The target is a DUF3015 domain-containing protein from a Bdellovibrionales bacterium. Its binding site is a mostly helical surface with an adjoining loop, where hydrophobic side chains lie among charged and polar ones.

Target sequence: MLGRIAVILCLSFSSSSWGQDFSCGLIMGLGPGLKLIHFQNQKVSGAKDFAFARSSVLLTRQMSSNLADDLDVLVHRAGGQNAYATGVMKEMAGQFQVLAKDEKKAYTLGGWKEIISDQGERLETIAGQYQELLNFVCAAPIKPEQGQCWGYWPRQAQ

The binder was a 122-residue nanobody, numbered here sequentially along its chain.

Starting sequence: QVQLQESGGGLVQAGGSLRLSCAASGNIFSGNTMGWYRQAPGKEREFVAGITSRRAANYADSVKGRFTISRDNAKNTVYLQMNSLKPEDTAVYYCAVLQVIDVWDVEMYMYWGQGTQVTVSS

Computed backbone of the complex, before any changes:
């Protein structure tokens, strides 16, 4: 079940409670953006062109700024609820702010590739934080009557 | 083979306590969330408690303050301490693992134990 559909269904009664902000579906909705920035970084680690490497670093910084903003929105919507999940999201936003505000420059292809590698290491840390968020939120599914979010139920293993 | 083996169930009077244990194979225990779910006859299986590898615990509202989940990573074992038991807690209790296979496409699996019966008499 895709998170985007369940997120819409979970938000059908958002005016009555903030408890829907940390549903499994909402957390899964962060996945596409996190996937994009992670795989973009991995793709460009093999850059052979100075201009391409430089542009890729700058793109990662901009994407990081956007993702930090998205996380800040989710944290504010929580309104103090679910302190553990909110704490993890704040840590993720902080990591993205570090990426976004980095002003290092390089004058060689190798220099830019070192910056790409450093960006990659931080993105791996963020991936671990996202996994913890999924683990915490998606192990405790929202009751069906509260948000109709059963479409994000983890798949059964063989 | 994936193996989850529950133990510690039984018959107890209301107000009493029980401690459930679940031993898991190391490859699915390490790094994953462990949980307890329960199913009463004629009802759907429901979440009771879960604990991440960083020991962050989450509980269903119906058991908060009465149940405590914990894990011993050296023994690949998760526990559920159940205090102040009520007849409504009567159910088969299942140990489970939530394994995140791919965080990017959000691919996750649940592995289930065979269950242990808990019966709370009035």
């Amino acid at each position: 079940m895709l998170g985007r559909i369940a997120v819409i269904l979970c938000l059908s009664f958002s005016s009555s409670s903030w408890g829907q902000d940390f549903s499994c579906g909402l957390i899964m909705g962060l996945g596409p953006g996190l996937k994009l920035i992670h795989f973009q970084n991995q793709k460009v680690s093999g850059a052979k062109d100075f201009a391409f490497a430089r542009s890729s670093v700058l793109l990662t910084r901009q994407m990081s700024s956007n993702l930090a903003d998205d996380l800040d929105v989710l944290v504010h919507r929580a309104g103090g609820q679910n302190a553990y999940a909110t704490g993890v999201m704040k840590e993720m936003a902080g990591q993205f702010q570090v990426l976004a505000k980095d002003e290092k420059k390089a004058y060689t292809l190798g220099g830019w590739k070192e910056i790409i590698s450093d960006q990659g290491e931080r993105l791996e840390t963020i991936a671990g934080q996202y996994q913890e968020l999924l683990n915490f939120v998606c192990a405790a599914p929202i009751k069906p009557e509260q948000g109709q979010c059963w479409g994000y139920w983890p798949r059964q293993a063989q | 083979q994936v193996q989850l083996q529950e133990s510690g169930g039984g018959l107890v009077q209301a107000g009493g306590s029980l401690r459930l244990s679940c031993a898991a194979s190391g490859n699915i225990f390490s790094g994953n969330t462990m949980g307890w779910y329960r199913q009463a006859p004629g009802k759907e299986r429901e979440f009771v408690a879960g604990i991440t590898s960083r020991r962050a615990a989450n509980y269903a509202d119906s058991v908060k303050g009465r149940f405590t989940i914990s894990r011993d990573n050296a023994k690949n074992t998760v526990y559920l301490q159940m205090n102040s038991l009520k007849p409504e807690d009567t159910a088969v209790y299942y140990c489970a693992v939530l394994q995140v296979i791919d965080v990017w496409d959000v691919e996750m699996y649940m592995y289930w134990g065979q269950g242990t019966q808990v019966t709370v008499s009035s």

Each trial made two substitutions in the baseline, the best binder so far. All structures and binding outcomes here came from prediction, and none was measured.

## Trial 1: R54→T + Y111→M

R54 in CDR2 rested against target E132, and Y111 in CDR3 against target A157. Placed in the baseline, the pair was predicted to be unfavorable to binding. No reliable pose emerged, so the cause is uncertain, though removing a positive charge beside acidic E132 may have contributed.

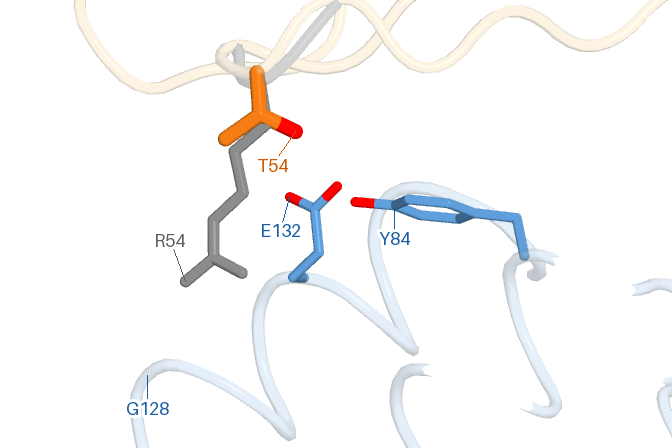
R54→T overlaid on the baseline pose near target Y84, G128 and E132, with the old side chain gray, the new one orange and target residues blue. Dashes in these pictures mark polar contacts in a single prediction; only those that persist from model to model count as bonds in the text.

## Trial 2: S53→T + A57→G

In CDR2, S53 had no consistent target contact and A57 only grazed target F136. After these substitutions, the binder was predicted to hold on more loosely than the baseline. It could not be placed with confidence, and the sparse original contacts do not explain the loss.

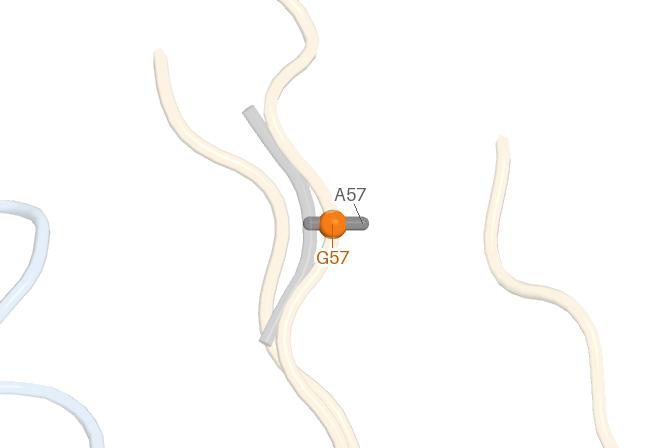
A57→G overlaid on the baseline pose, with no target residue near enough to draw.

## Trial 3: E107→D + M110→N

In CDR3, E107 brushed target R155, while M110 lay against target P154 and formed backbone hydrogen bonds with R155 and A157. The variant's predicted affinity was far lower than the baseline's. Its pose was uncertain, and because asparagine can make the same backbone bonds, those bonds offer no simple explanation.

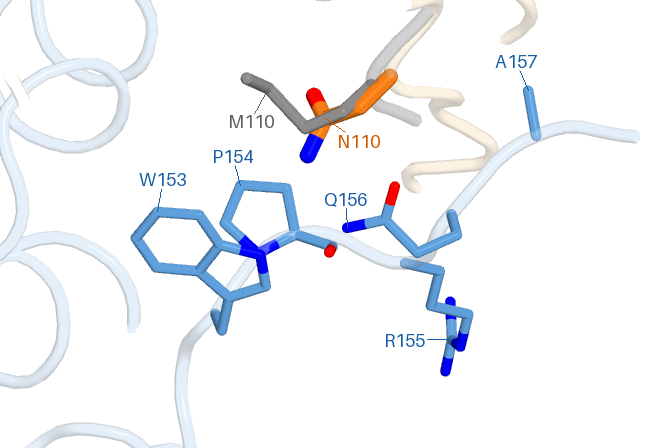
M110→N overlaid on the baseline pose beside target W153 through A157.

## Trial 4: S53→D + D105→E

S53 in CDR2 had no regular partner, whereas D105 in CDR3 formed a salt bridge with target K35. The pair was computed to be favorable for binding and became the new baseline.

E105 kept the salt bridge, and D53 still made no lasting contact. Binder V103 lost touch with target L134, as did binder W104 with target K35. Glutamate's extra carbon may have let it reach the lysine more comfortably, but neither substitution was tested alone.

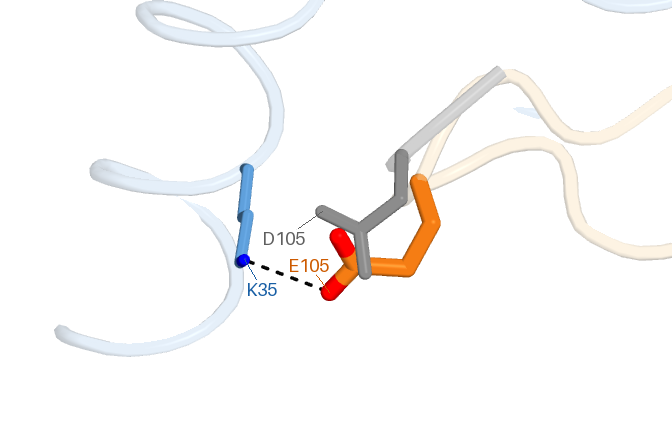
D105→E beside target K35.

## Trial 5: L98→F + W104→L

In CDR3, L98 sat against target N135, C138, A139 and P154, and W104 against target L34, H38 and A127. In the prediction, these substitutions seemed to favor binding, and both were carried forward.

F98 kept the same partners. L104 touched target L34, K35 and H38, and binder M108 lost its backbone hydrogen bond to target R155. A ring may have filled the space at 98 better, leucine may have suited the helix facing 104, or both.

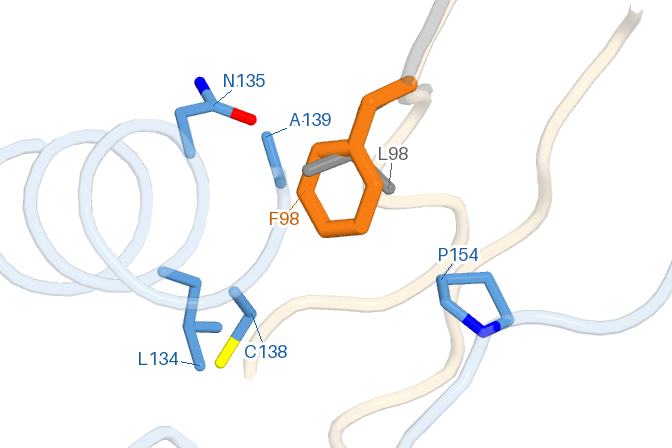
L98→F among target L134, N135, C138, A139 and P154.

## Trial 6: F98→Y + Y111→F

These CDR3 substitutions added a hydroxyl to F98, which met target N135, C138, A139 and P154, and removed one from Y111, which met target A157. The binder's modelled grip became much looser, with no dependable pose. Burying a hydroxyl without a hydrogen-bond partner is costly, which could implicate Y98, although F111 cannot be excluded.

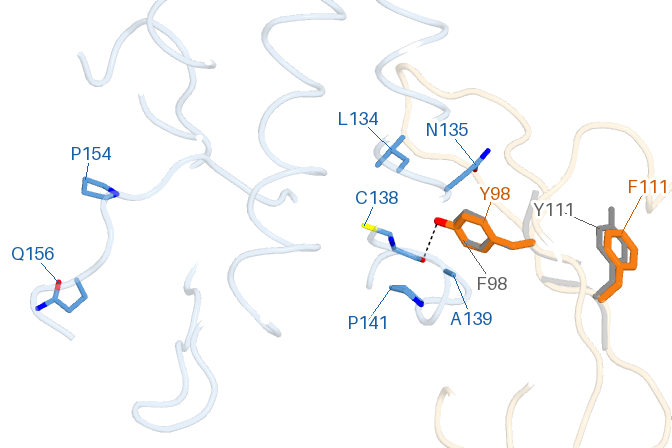
F98→Y + Y111→F near target N135, C138, A139, P154 and Q156.

## Trial 7: A56→K + V100→F

A56 in CDR2 nestled against target Y84 and F136, and V100 in CDR3 against target Q131 and L134. Predicted affinity fell far below the baseline's. The new contacts could not be established, but both substitutions put large side chains where small ones already reached the target, which suggests crowding.

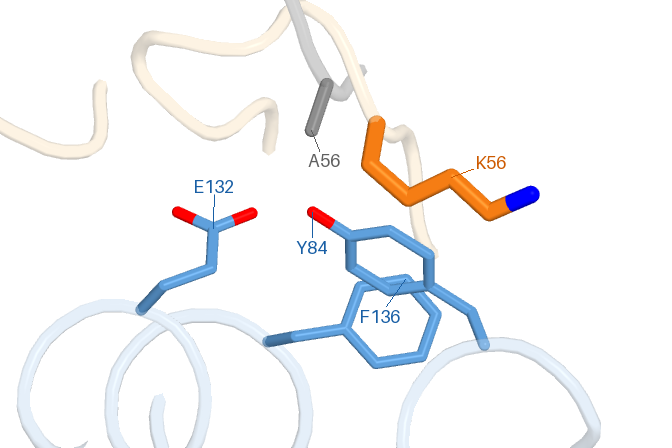
A56→K beside target Y84, E132 and F136.

## Trial 8: Y109→T + M110→H

By this stage, Y109 and M110 in CDR3 only skimmed the target stretch around P154 to A157. Replacing them was favorable for predicted binding, and the variant became the baseline.

H110 hydrogen-bonded to the backbone of target A139, while T109 had no steady partner. Binder Y111 and W112 left target A157 and Q156, framework residues R45 and W112 settled against target I142, and binder M108 reached target L134. The gain may reflect this shift from the target's tail toward the helix and its adjoining loop.

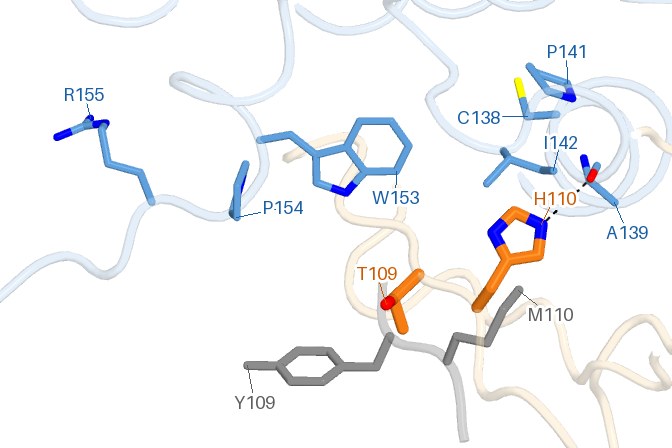
Y109→T + M110→H near target C138, A139, I142 and W153 through R155.

## Trial 9: V100→H + V103→Y

These CDR3 valines lay along a target helix, V100 on Q131 and L134, and V103 on Y130 and Q131. Set into the baseline, the pair appeared strongly unfavorable to modelled binding. No trustworthy pose was found, perhaps because two rings were too bulky for a surface that accommodated valines.

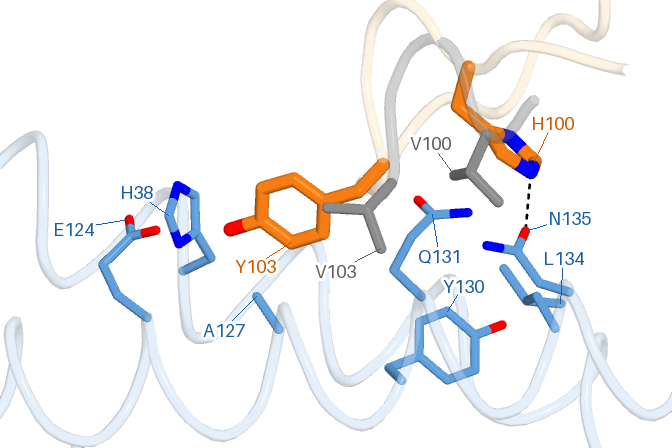
V100→H + V103→Y near target A127, Y130, Q131, L134 and N135.

## Trial 10: T33→L + T109→G

T33 in CDR1 hydrogen-bonded to the backbone of target N135, while T109 in CDR3 had no regular contact. Afterward, the binder was expected to hold on far more loosely, and its placement was unclear. Leucine lacks threonine's hydrogen-bonding hydroxyl, and glycine can make a loop more flexible, so either could have contributed.

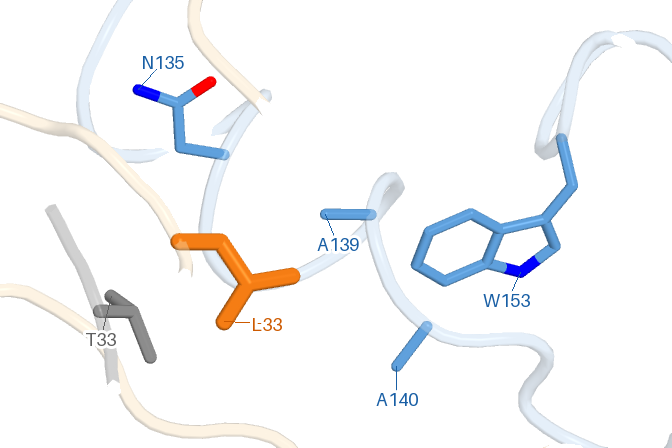
T33→L near target N135, A139, A140 and W153.

## Trial 11: G31→Y + E107→L

G31 in CDR1 lightly touched target N135, and E107 in CDR3 had no stable partner. The variant's computed affinity was lower than the baseline's.

Y31 reached target Q131 and L107 reached target W153, but the pose shifted. Binder D53 came close to the similarly negative target E132, binder N58 lost its hydrogen bond to target F136, and framework contacts with target A139 and I142 were lost. Those costs probably outweighed the added packing.

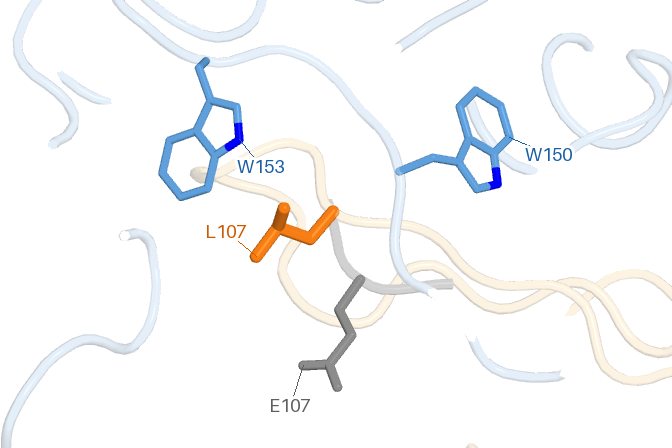
E107→L beside target W150 and W153.

## Trial 12: T52→H + E105→N

T52 in CDR2 hydrogen-bonded to target E132 and also touched N135 and F136. E105 in CDR3 held the salt bridge to target K35. The pair was predicted to be highly unfavorable for binding.

H52 hydrogen-bonded to both E132 and N135, while N105 made a hydrogen bond to K35 in place of the salt bridge. Binder N58 lost its bond to target F136, and binder F47 left target A139. The missing charge and disturbed neighbors may have mattered more than the new bonds.

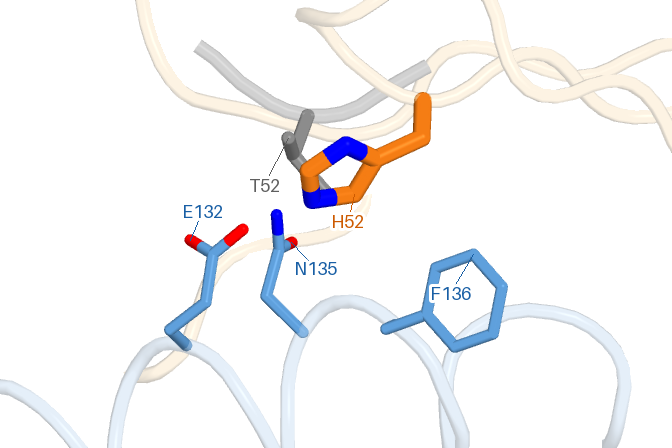
T52→H beside target E132, N135 and F136.

## Trial 13: N58→M + L104→I

N58 in CDR2 leaned on target F136 and hydrogen-bonded to its backbone. L104 in CDR3 touched target L34, K35 and H38. In the model, these substitutions seemed to work against binding.

M58 kept the packing without the hydrogen bond, and I104 no longer reached L34. Binder T33 also replaced F47 against target A139. The lost bond, isoleucine's different branching, or both could account for the decline.

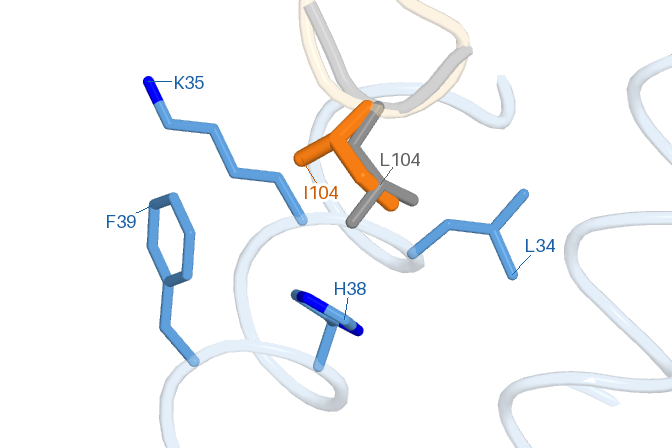
L104→I beside target L34, K35, H38 and F39.

## Trial 14: T52→K + E107→Y

T52 in CDR2 was tucked against target E132, N135 and F136, while E107 in CDR3 lacked a consistent contact. The variant was predicted to hold the target much more loosely and had no convincing pose. Lysine might look like a natural partner for E132, but it may have been too long for this spot. The tyrosine's share is unknown.

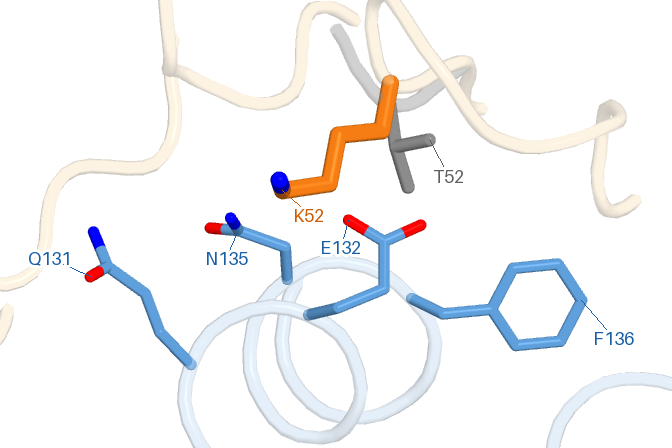
T52→K overlaid on the baseline pose near target Q131, E132, N135 and F136.

## Trial 15: A56→W + V106→W

A56 in CDR2 contacted target Y84 and F136, and V106 in CDR3 contacted target M28 and L134. Modelled affinity was far below the baseline's.

W56 kept the same partners, while W106 spread across target M28, G31, P32 and W150 but left L134. Although other contacts appeared, binder T52 lost both its hydrogen bond and its packing with target E132. The large rings may have pushed CDR2 out of position.

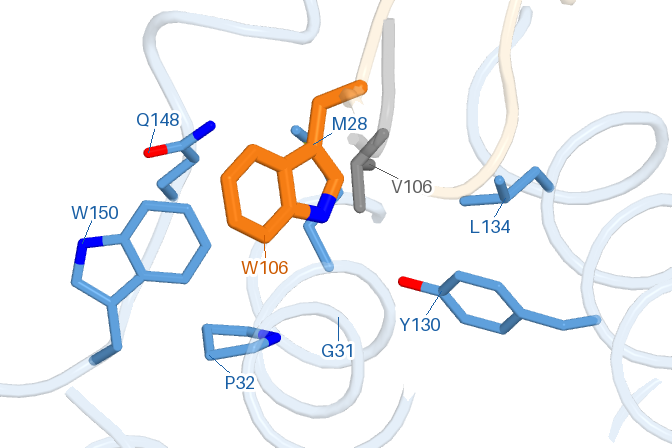
V106→W among target M28, G31, P32, L134 and W150.

## Trial 16: Y59→W + E105→L

Y59 in CDR2 had no lasting target contact, and E105 in CDR3 paired with target K35. The substitutions were unfavorable for computed binding.

W59 found no partner, and L105 touched K35 without a salt bridge. Binder N58 again lost its bond to target F136, and binder F47 its contact with target A139. Together with trial 12, this suggests that the negative charge at 105 was useful.

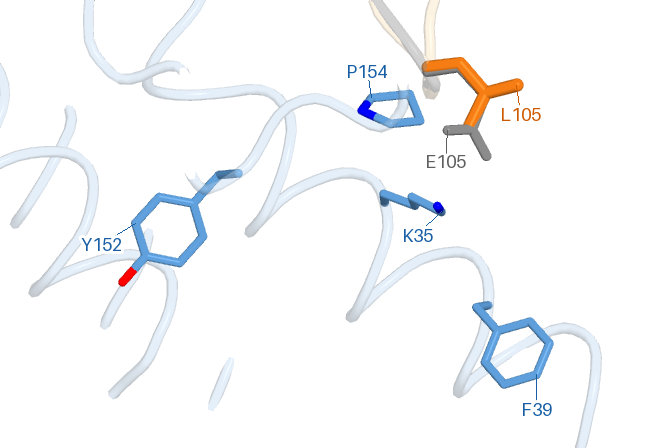
E105→L near target K35, F39, Y152 and P154.

## Trial 17: N58→G + V100→E

N58 in CDR2 hydrogen-bonded to the backbone of target F136, and V100 in CDR3 rested on target Q131 and L134. Added to the baseline, the pair looked very unfavorable to predicted binding, and the pose was unresolved. Removing the side chain at 58 and placing a charge beside hydrophobic L134 are both plausible causes.

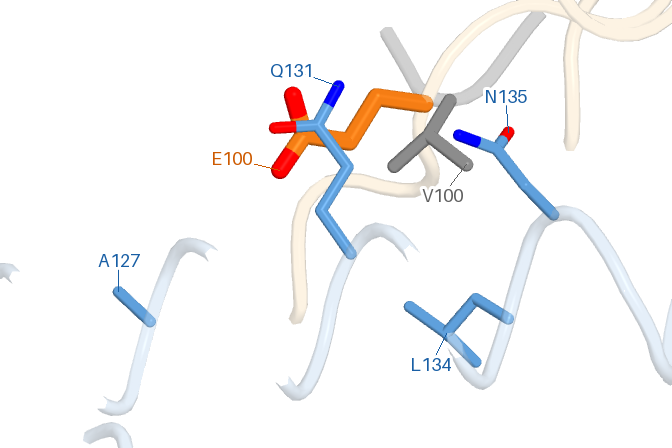
V100→E overlaid on the baseline pose near target A127, Q131, L134 and N135.

## Trial 18: V100→T + V103→Y

The two CDR3 valines together covered target Y130, Q131 and L134. With them replaced, the binder was predicted to hold on less tightly than the baseline.

T100 kept Q131 and hydrogen-bonded to target N135 but left L134, while Y103 traded target Y130 for A127. Binder L104 and V106 also lost packing. The decline was smaller than in trial 9, which differed only in having histidine at 100, so a valine-like shape was probably easier to accommodate there.

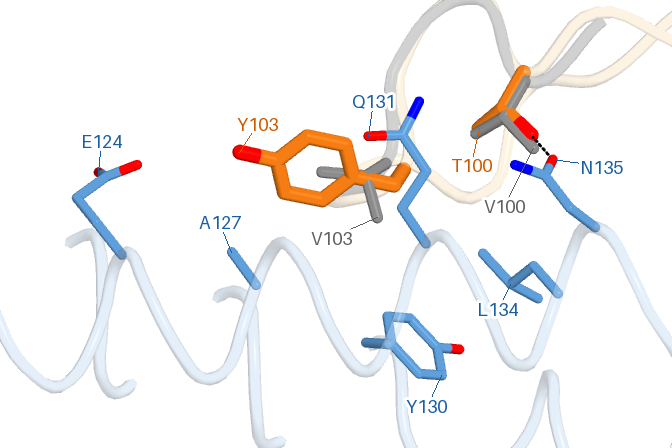
V100→T + V103→Y near target A127, Y130, Q131, L134 and N135.

## The final design

The best design was the baseline set in trial 8, carrying S53→D + L98→F + W104→L + D105→E + Y109→T + M110→H. It was predicted to bind far better than the starting nanobody, with a confidently modelled interface.

Final sequence: QVQLQESGGGLVQAGGSLRLSCAASGNIFSGNTMGWYRQAPGKEREFVAGITDRRAANYADSVKGRFTISRDNAKNTVYLQMNSLKPEDTAVYYCAVFQVIDVLEVEMTHYWGQGTQVTVSS

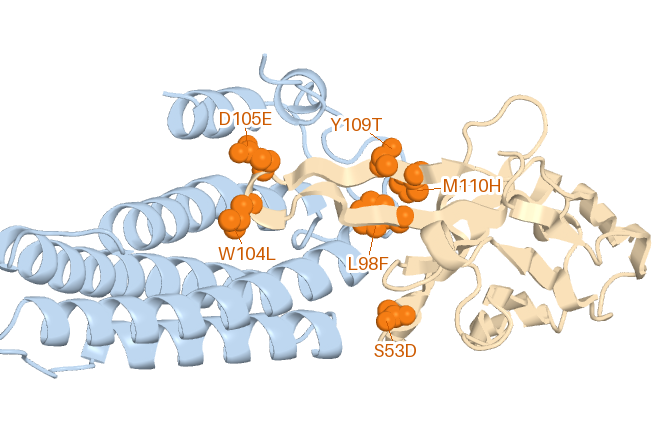
The final complex, with the target pale blue, the binder pale orange and the side chains that differ from the start as orange spheres.

## What this target wants

Because substitutions came in pairs, preferences at single positions are inferences. In CDR3, the predictions favor hydrophobic side chains fitted to the target's helices: phenylalanine at 98 near C138, compact valines at 100, 103 and 106 around Y130, Q131, L134 and M28, and leucine at 104 against L34 and H38. Binder M108 extends this patch, and an acidic residue at 105 pairs with target K35.

In CDR2, they favor small residues at 52 and 56 against target E132, F136 and Y84, with binder R54 forming a salt bridge to E132. Binder T33, N58, Y37 and H110 supply hydrogen bonds to the target backbone at N135, F136 and A139, while framework R45, F47 and W112 cover the target loop from A139 to I142.

The predictions argue against bulky residues at 52, 56, 100, 103 and 106, a hydroxyl on the ring at 98, removing the charge at 54 or 105, and giving up hydrogen-bonding side chains at 33 or 58. They favor preserving this close fit over adding contacts that disturb it.